Designing a minibinder against a bacterial ester cyclase

A tryptophan sits in a loop of our target, a bacterial ester cyclase, between a strand carrying a glutamate and a helix bearing leucine and tyrosine. What would an 82-residue minibinder need to fit this mixed surface? Every structure and outcome here is computed, so the rankings describe predicted interfaces that no experiment has checked.

Target sequence: MTLKTIATRWIEEIWRPGDLATFFELHAAQFADRSPSDRPADREAYRQSILDLYAAFPDFFTVIDDLVCDEAAGKAAIRWTATGTHQGAFMGIEPTGRVITFHGIEIIRVVEDRIVERWGEWDGLVIYAQLTSSDALR

Starting binder: FRDRFRSADTPEERRRIREAVVVLIAFMRYLVDNNGGGQSPLSVQRTVDDGRYLLRNFPGLITPEQRREIEALAAELAREFR

In silico complex, binder last:
């Protein structure tokens, strides 16, 4: 598979509603989430964090806005937009029923057709503001 | 923050800044209480910088209690997420 194909599959099969059936096919056993967090960096902890997101936003749906590949490094950068309806507790806020828009950038590194590392960024303050009905940061 | 809050010349601009102060404090408290809340060190630092920007540029729109809260939360986040 190409790096572009793997990145596209990642977004379409993991970051859209479904049963995560291809999660273990796409992520190497030694996968490490290099994004800072209070959870372990391993593949299973990452899988659980995705399930937790879907518990809060069952309809979380991501589109690719931009995709840049560095074949020599085995890395893809993905600029994305996602939406979700707030139906479970998230960031300490009980479900509000609001439709929330997420934006972010992911970098993945791929070895032998499997994702081995991920770096992700999104703007937590903007999401928090949407959950609290603030228009200050629209 | 700097791109969104350059001035406080109109009532609407002032209202938006006051609301942003409230939201920022709540979010900073969330980050402190949740060990960074899954935000990168750079994102946490940006949040700290946003708080310091509001204190520096709009002191008349921030109560003494809000100032103390931002300063305390910013200091704690800076220590934990260097």
């Amino acid at each position: 598979m190409t790096l572009k194909t793997i990145a596209t599959r990642w977004i379409e099969e993991i970051w859209r509603p479904g049963d995560l059936a291809t999660f273990f096919e796409l992520h190497a056993a030694q996968f490490a989430d290099r994004s800072p967090s209070d959870r372990p960096a391993d593949r299973e902890a990452y899988r659980q964090s995705i399930l937790d997101l879907y518990a809060a936003f069952p309809d979380f749906f991501t589109v690719i806005d931009d995709l840049v590949c560095d074949e020599a490094a085995g890395k893809a950068a993905i600029r994305w937009t996602a939406t979700g309806t707030h139906q479970g507790a998230f960031m300490g806020i009980e479900p509000t029923g609001r439709v929330i828009t997420f934006h972010g950038i992911e970098i993945i590194r791929v070895v032998e057709d499997r994702i081995v590392e991920r770096w992700g960024e999104w703007d937590g303050l903007v999401i928090y503001a949407q959950l609290t009905s603030s228009d200050a940061l629209r | 923050f700097r791109d969104r809050f350059r001035s406080a010349d109109t009532p609407e601009e002032r209202r938006r800044i006051r609301e942003a102060v409230v939201v920022l404090i709540a979010f900073m408290r969330y980050l402190v209480d949740n060990n960074g809340g899954g935000q990168s060190p750079l994102s946490v630092q940006r949040t700290v910088d946003d708080g310091r920007y509001l204190l520096r540029n709009f002191p008349g729109l921030i109560t003494p209690e809000q100032r103390r809260e931002i300063e305390a939360l910013a200091a704690e986040l800076a220590r934990e997420f260097r």

At the outset, the binder's opening loop and first helix lie along target residues 124 to 137 and reach target M91, while the turn into its second helix meets target P36 and E121. Each step mutates the parent sequence, meaning the best binder so far, and is compared with it.

1. What happens with L24I/Y30I, both in the first helix? The design ranks lower. Binder Y30 rests against target M91 and Y128 in the parent, while binder L24 grazes target L125. The variant cannot be placed reliably, so we can only infer that the lost ring, or the poorer helix-forming tendency of isoleucine, is responsible.

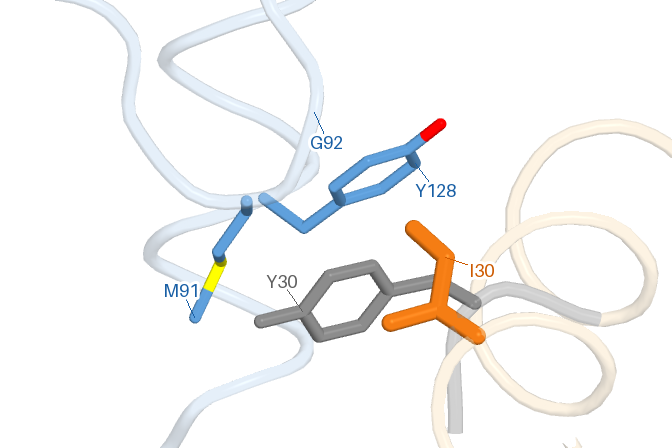
Y30I beside target M91, G92 and Y128, with the old side chain in gray, the new one in orange and target residues in blue. In every panel, a dashed line is a polar contact in that particular model; the text goes by what most predictions agree on, which may be fewer bonds.

2. How does R4M/R15H/Y30V fare? It also ranks lower. In the opening loop, methionine touches target L137 as arginine did. In the first helix, histidine gives up the salt bridge to target D135, and valine keeps target Y128 but no longer reaches M91. Either loss could contribute.

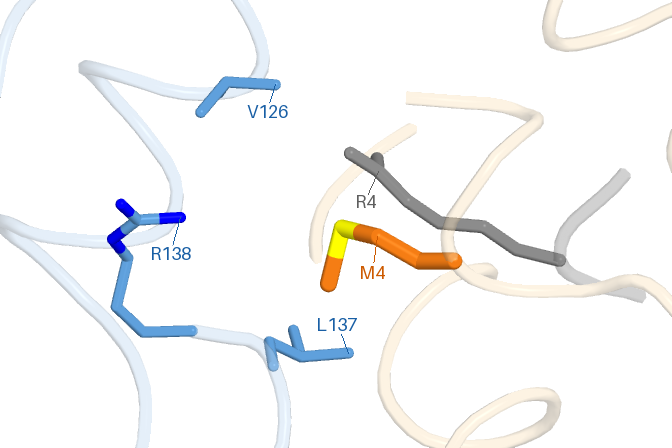
R4M near target V126, L137 and R138.

3. And if we make F27V/Y30I/D50F? This ranks far lower. The first helix loses rings that together cover target M91, G124, L125 and Y128, and the second exchanges an aspartate near target L125 for phenylalanine. No dependable pose emerges; plausibly, short branched side chains cannot cover such a broad patch.

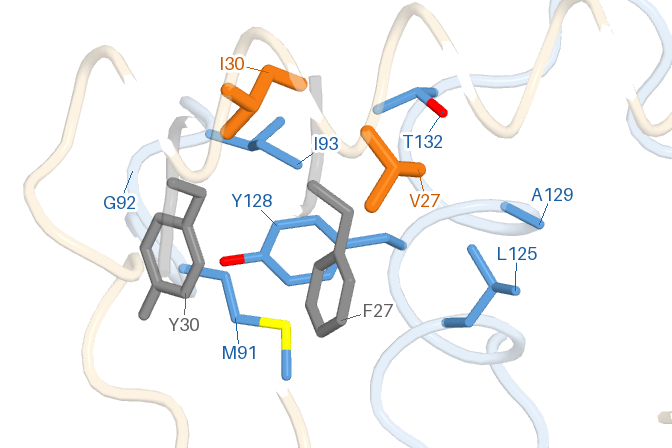
F27V/Y30I among target M91, L125, Y128 and their neighbors.

4. What about F5L/Y30I? The variant lands far lower, with no trustworthy placement. Both mutations keep hydrophobic character but remove a ring, one from the opening loop against target L137, the other from the helix against target M91 and Y128. Y30I is a recurring suspect, although it has never come alone.

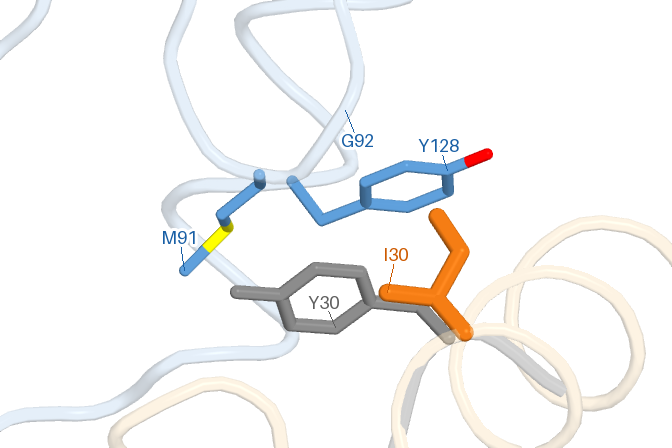
Y30I with target M91, G92 and Y128.

5. Where does A26E/Q39M/V44I leave us? It ranks higher and becomes the parent sequence. In the connecting loop, glutamine's hydrogen bond to the target G124 backbone gives way to methionine lying against target W122 and G124, with its own backbone hydrogen-bonded to target S37. A flexible, nonpolar side chain suits a tryptophan and may help seat the loop. Binder E26 retains alanine's contact with target Y128, and binder I44 just brushes target S37, but their shares cannot be separated out.

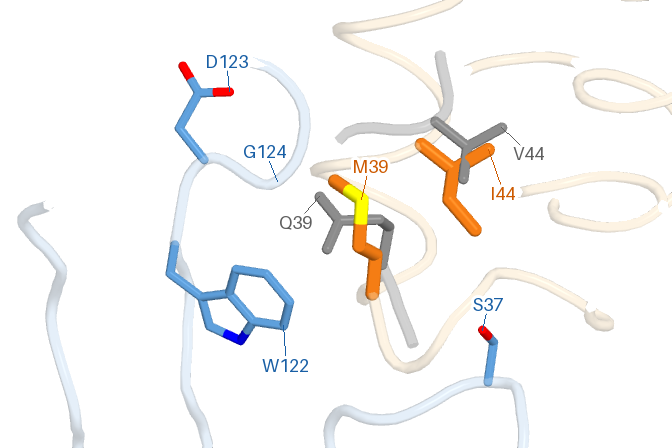
Q39M/V44I near target S37, W122, D123 and G124.

6. What comes of F1W/G37S/L42V/R46L? The ranking is far lower. The terminal tryptophan meets target L125 and L137 as phenylalanine did, and the new loop serine only skims the surface. In the second helix, valine loses leucine's contact with target E121, while position 46 stays unengaged. Shorter reach or the loss of a flexible glycine could be the cost.

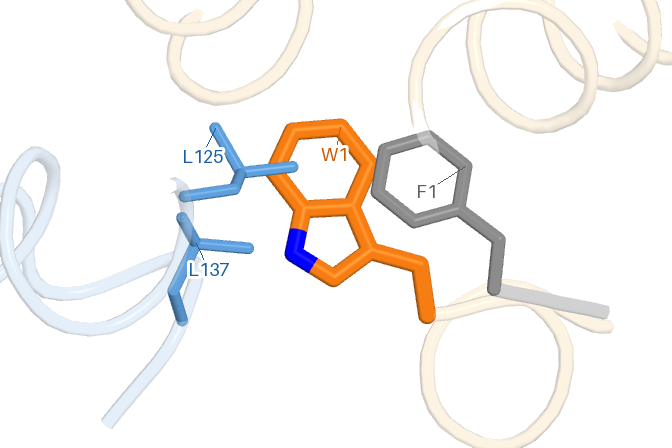
F1W beside target L125 and L137.

7. Suppose we make F27Y/Y30W/S40T/D50F? The design ranks higher, and all four mutations carry forward. Tyrosine preserves phenylalanine's contacts, and tryptophan stays on target M91 while adding a hydrogen bond to its backbone. Threonine keeps serine's hydrogen bond to target E121 and extends its packing from target S35 to E121 and W122. Binder F50 settles against target L125 and L137, which should suit a ring better than a charge. D50F also appeared in step 3, a reminder that a group's result does not judge each member.

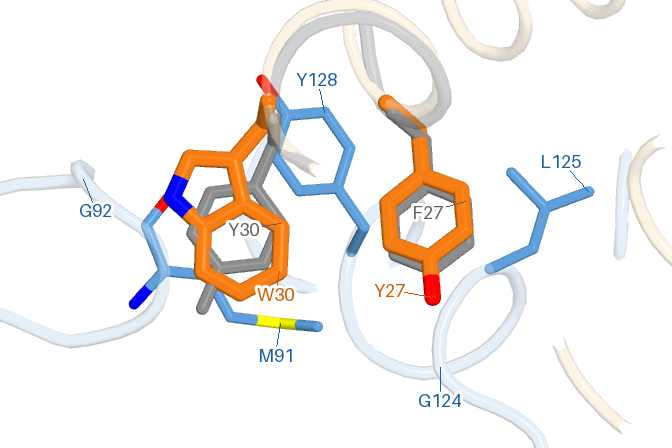
F27Y/Y30W with target M91, G92, G124, L125 and Y128.

8. Does T40S/I44V/Q45H change the ranking? Yes, it comes out lower. Serine still hydrogen-bonds to target E121, but threonine's packing against target S35, E121 and W122 is gone. Binder positions 44 and 45, in the second helix, have little or no contact either way, so the missing methyl group is the likeliest explanation.

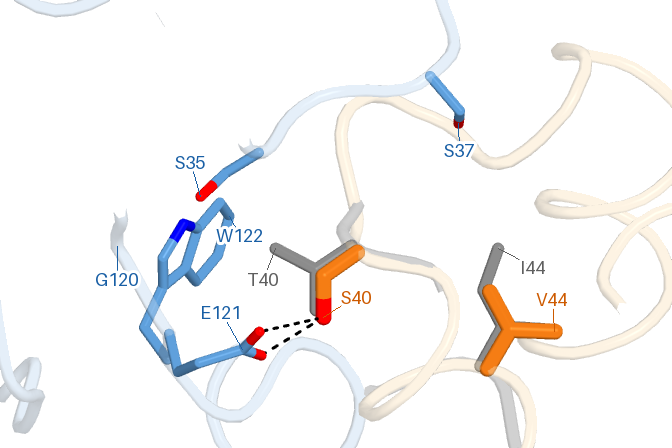
T40S/I44V near target S35, S37, E121 and W122.

9. What would you expect from R4D/V23H/E26V/G38N? It ranks far lower, and its pose is uncertain. Aspartate replaces an arginine that hydrogen-bonds to the backbone of target L137 and R138. Histidine brings polar bulk where valine meets target A129, the helix position facing target Y128 becomes branched, and the loop loses a glycine. Any of these might disturb the fit.

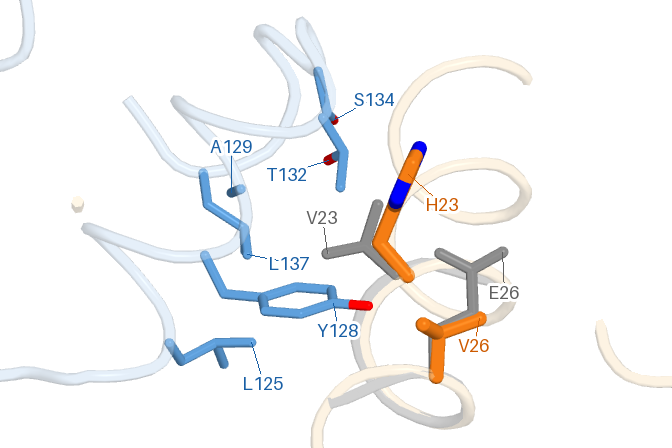
V23H/E26V laid onto the earlier design's pose, near target L125, Y128, A129 and T132.

10. How about R4E/Y27F/G37E? Far lower again. Binder E4 barely reaches the target's tail, where arginine made backbone hydrogen bonds, and binder E37 sets a negative charge beside target D38. Phenylalanine retains tyrosine's packing partners, so the lost bonds and likely repulsion are the more visible costs, though the missing hydroxyl may matter too.

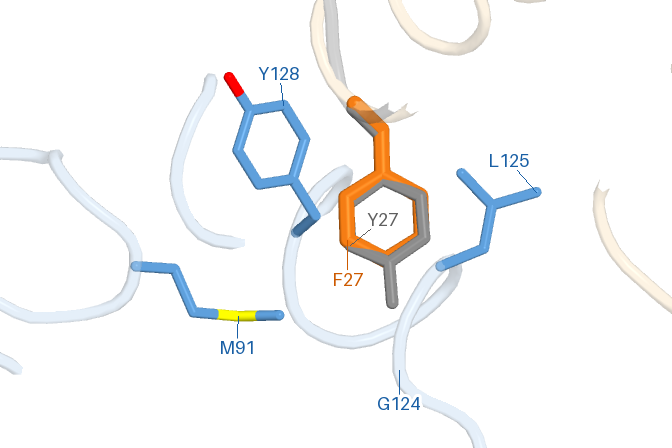
Y27F against target M91, G124, L125 and Y128.

11. What does R16K/V22A/W30Y/L42R do? It ranks about level, and the parent sequence stays. Lysine keeps the contact with target A136, and binder position 22 remains off the interface. Tyrosine loses the hydrogen bond to target M91 but gains target Y128. Binder R42 still lies against target E121, which now forms a salt bridge with binder R46. Gains and losses may simply cancel.

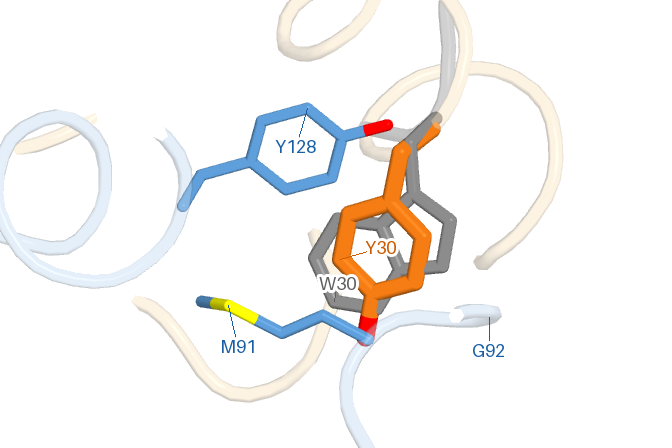
W30Y beside target M91, G92 and Y128.

12. Where would you place G37Y/I44L? It ranks far lower. The loop tyrosine reaches target M91 and W122, where glycine had no steady partner, and leucine loses a faint touch on target S37. Meanwhile, binder M39 loses its backbone hydrogen bonds to that serine. The added packing seems to come at the expense of the loop's shape.

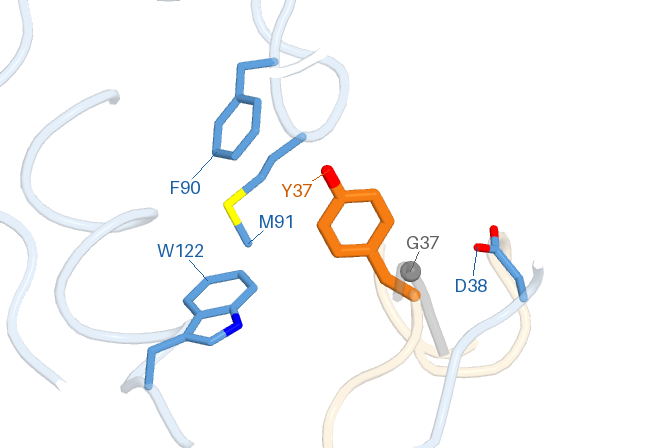
G37Y near target D38, F90, M91 and W122.

13. And R16K/Y27F/M39L? This too finishes far lower. Lysine and phenylalanine keep their predecessors' partners along the first helix. Leucine, however, loses target W122 and the backbone-to-backbone bond with target S37, although other hydrogen bonds to that serine remain or appear. Methionine's longer, unbranched chain may fit better, but Y27F could share the blame.

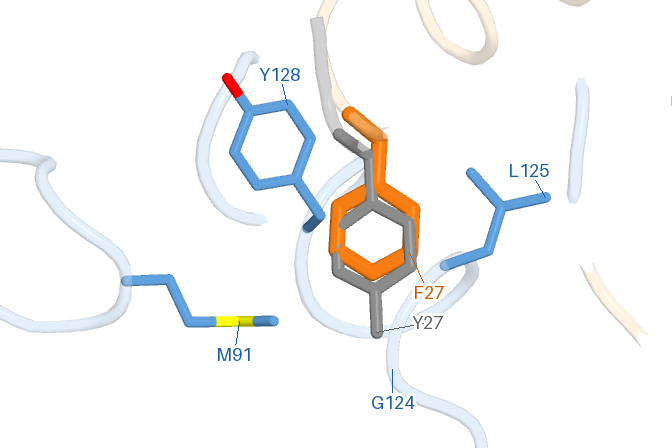
Y27F with target M91, G124, L125 and Y128.

14. What follows from N35K/S43R? A far lower ranking. The loop lysine only grazes target D38, while arginine, replacing a lightly touching serine in the second helix, forms salt bridges with target E121 and D123. Yet binder M39 loses its backbone pairing with target S37, and binder T40 its packing on target S35 and E121. The new charge pairs apparently cannot repay an unsettled loop.

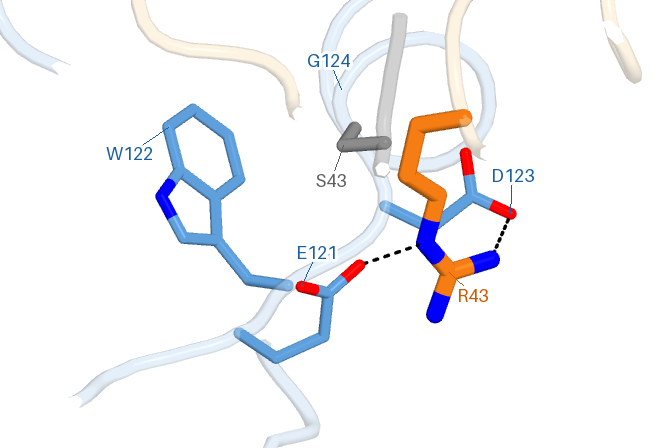
S43R near target E121, W122, D123 and G124.

15. How does E26G/R82Q compare? It ranks higher and takes over as the parent sequence. Glycine gives up most of glutamate's contact with target Y128, and the binder's last residue has no steady partner before or after. The backbone of binder G37 gains a hydrogen bond to target D38, while binder W30 loses its bond to target M91. These contacts do not readily explain the gain, and glycine usually weakens a helix.

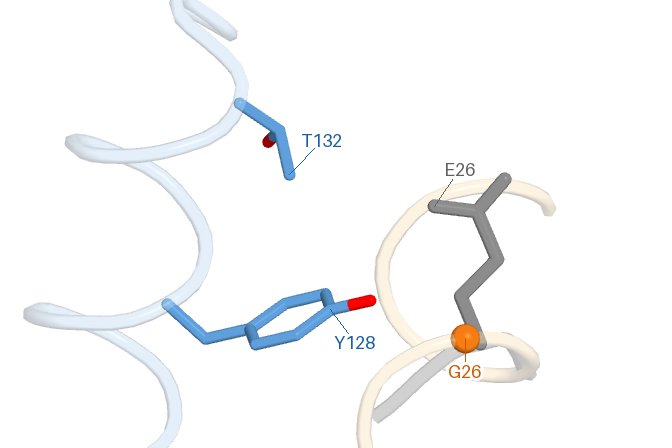
E26G beside target Y128 and T132.

16. What if we make F1D/R15N/E19S/Y27E? The variant ranks far lower and finds no reliable pose. Acids replace the terminal phenylalanine and the helix tyrosine, both of which lie against target L125, and burying charge there is probably costly. The side chains that bond to target D135 and S134 are replaced as well, so no single cause is established.

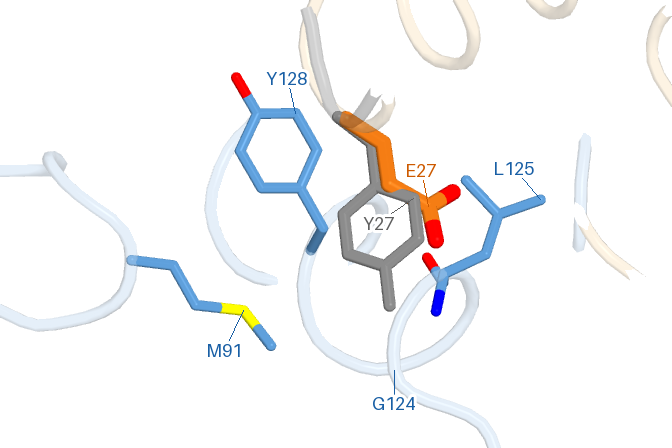
Y27E laid onto the earlier design's pose, near target M91, G124, L125 and Y128.

17. Which way does R4L/F5Q/P41V go? Higher, giving us a new parent sequence. Binder positions 4 and 5 largely release the target's tail around L137, while valine keeps proline's contact with target S37 at the start of the second helix. Binder E19 gains target S133 and a hydrogen bond to the target S134 backbone, and binder N35 bonds to target D38. This resettling may outweigh the losses, which include the salt bridge to target D135.

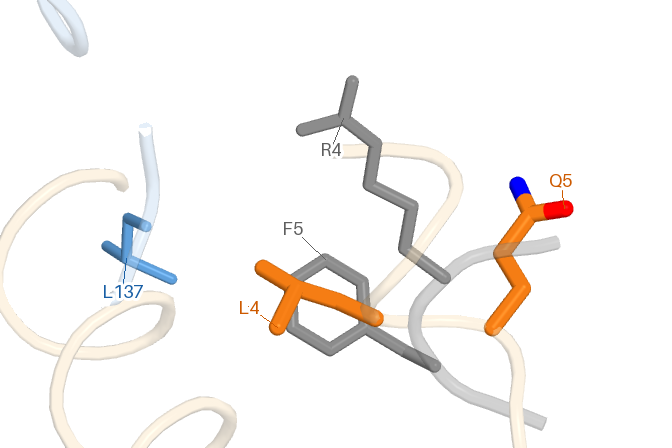
R4L/F5Q near target L137, with the old binder laid onto the new pose.

18. What is the effect of V23W/W30Y/T40M? It ranks far lower, with no dependable placement. Binder V23 nestles against target Y128, A129 and S133, where tryptophan may be too large, and methionine lacks the hydroxyl that threonine offers target E121. W30Y, facing target M91, was part of a level result in step 11, making it the weaker suspect.

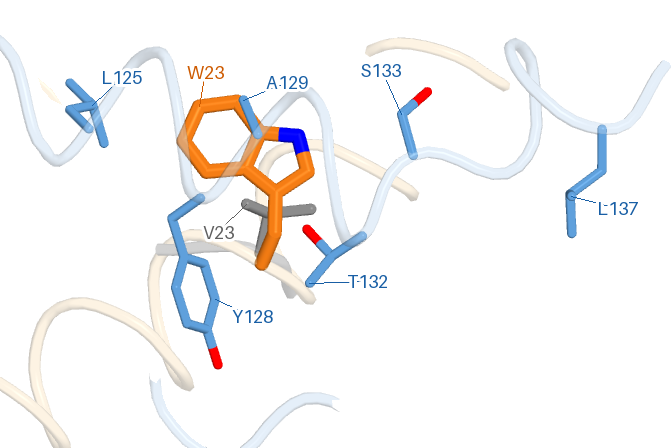
V23W among target L125, Y128, A129, T132, S133 and L137.

19. How does Y27F/Q82R turn out? It ranks lower. Phenylalanine keeps the packing and adds target M91, but cannot make tyrosine's hydrogen bond to the target L125 backbone. Since binder position 82 has no steady contact in either form, the hydroxyl is the natural explanation. Still, Q82R reverses part of step 15, so it cannot be excluded.

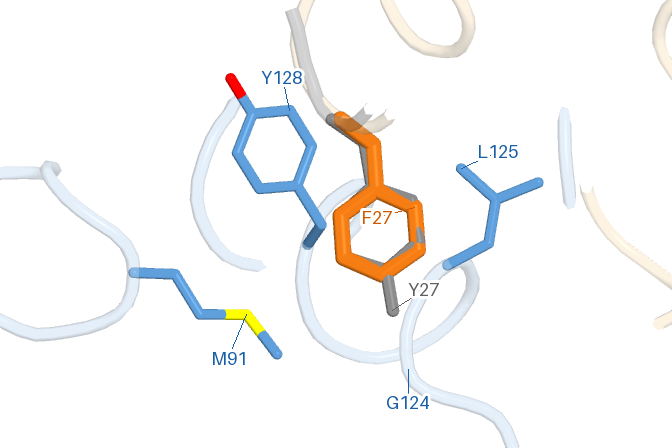
Y27F beside target M91, G124, L125 and Y128.

The best design overall is the one from step 17. It carries R4L/F5Q/A26G/F27Y/Y30W/Q39M/S40T/P41V/V44I/D50F/R82Q, ranks far higher than the start, and has a confidently predicted interface.

Final binder: FRDLQRSADTPEERRRIREAVVVLIGYMRWLVDNNGGGMTVLSIQRTVDFGRYLLRNFPGLITPEQRREIEALAAELAREFQ

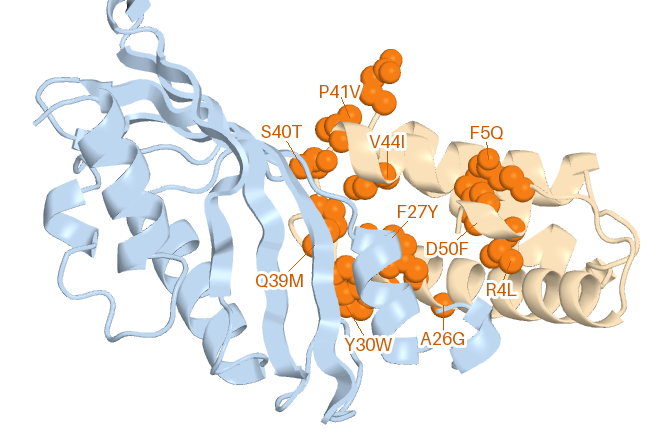
The whole final complex, with the target in pale blue, the binder in pale orange and side chains that differ from the start as orange spheres.

So what does this target want from a binder? The predictions favor aromatic cover for its hydrophobic surface: binder Y27 over target G124, L125 and Y128, a large ring at binder position 30 against target M91, and binder F1 and F50 on target L125. Along the first helix, they favor a compact V23 beside target A129 and a glutamate at 19 to hydrogen-bond with target S134. In the connecting loop, they favor binder M39, lying on target W122 with its backbone paired to target S37, and binder T40, offering both a methyl group and a hydroxyl near target E121.

The predictions disfavor small branched residues at binder positions 27 and 30, acids facing target L125 or D38, bulk at binder position 23, and replacing the binder's loop glycines at 37 and 38. Because the mutations always came in groups, each preference is an inference. Across those groups, new packing or salt bridges do not make up for losing the loop's modelled backbone pairing with target S37.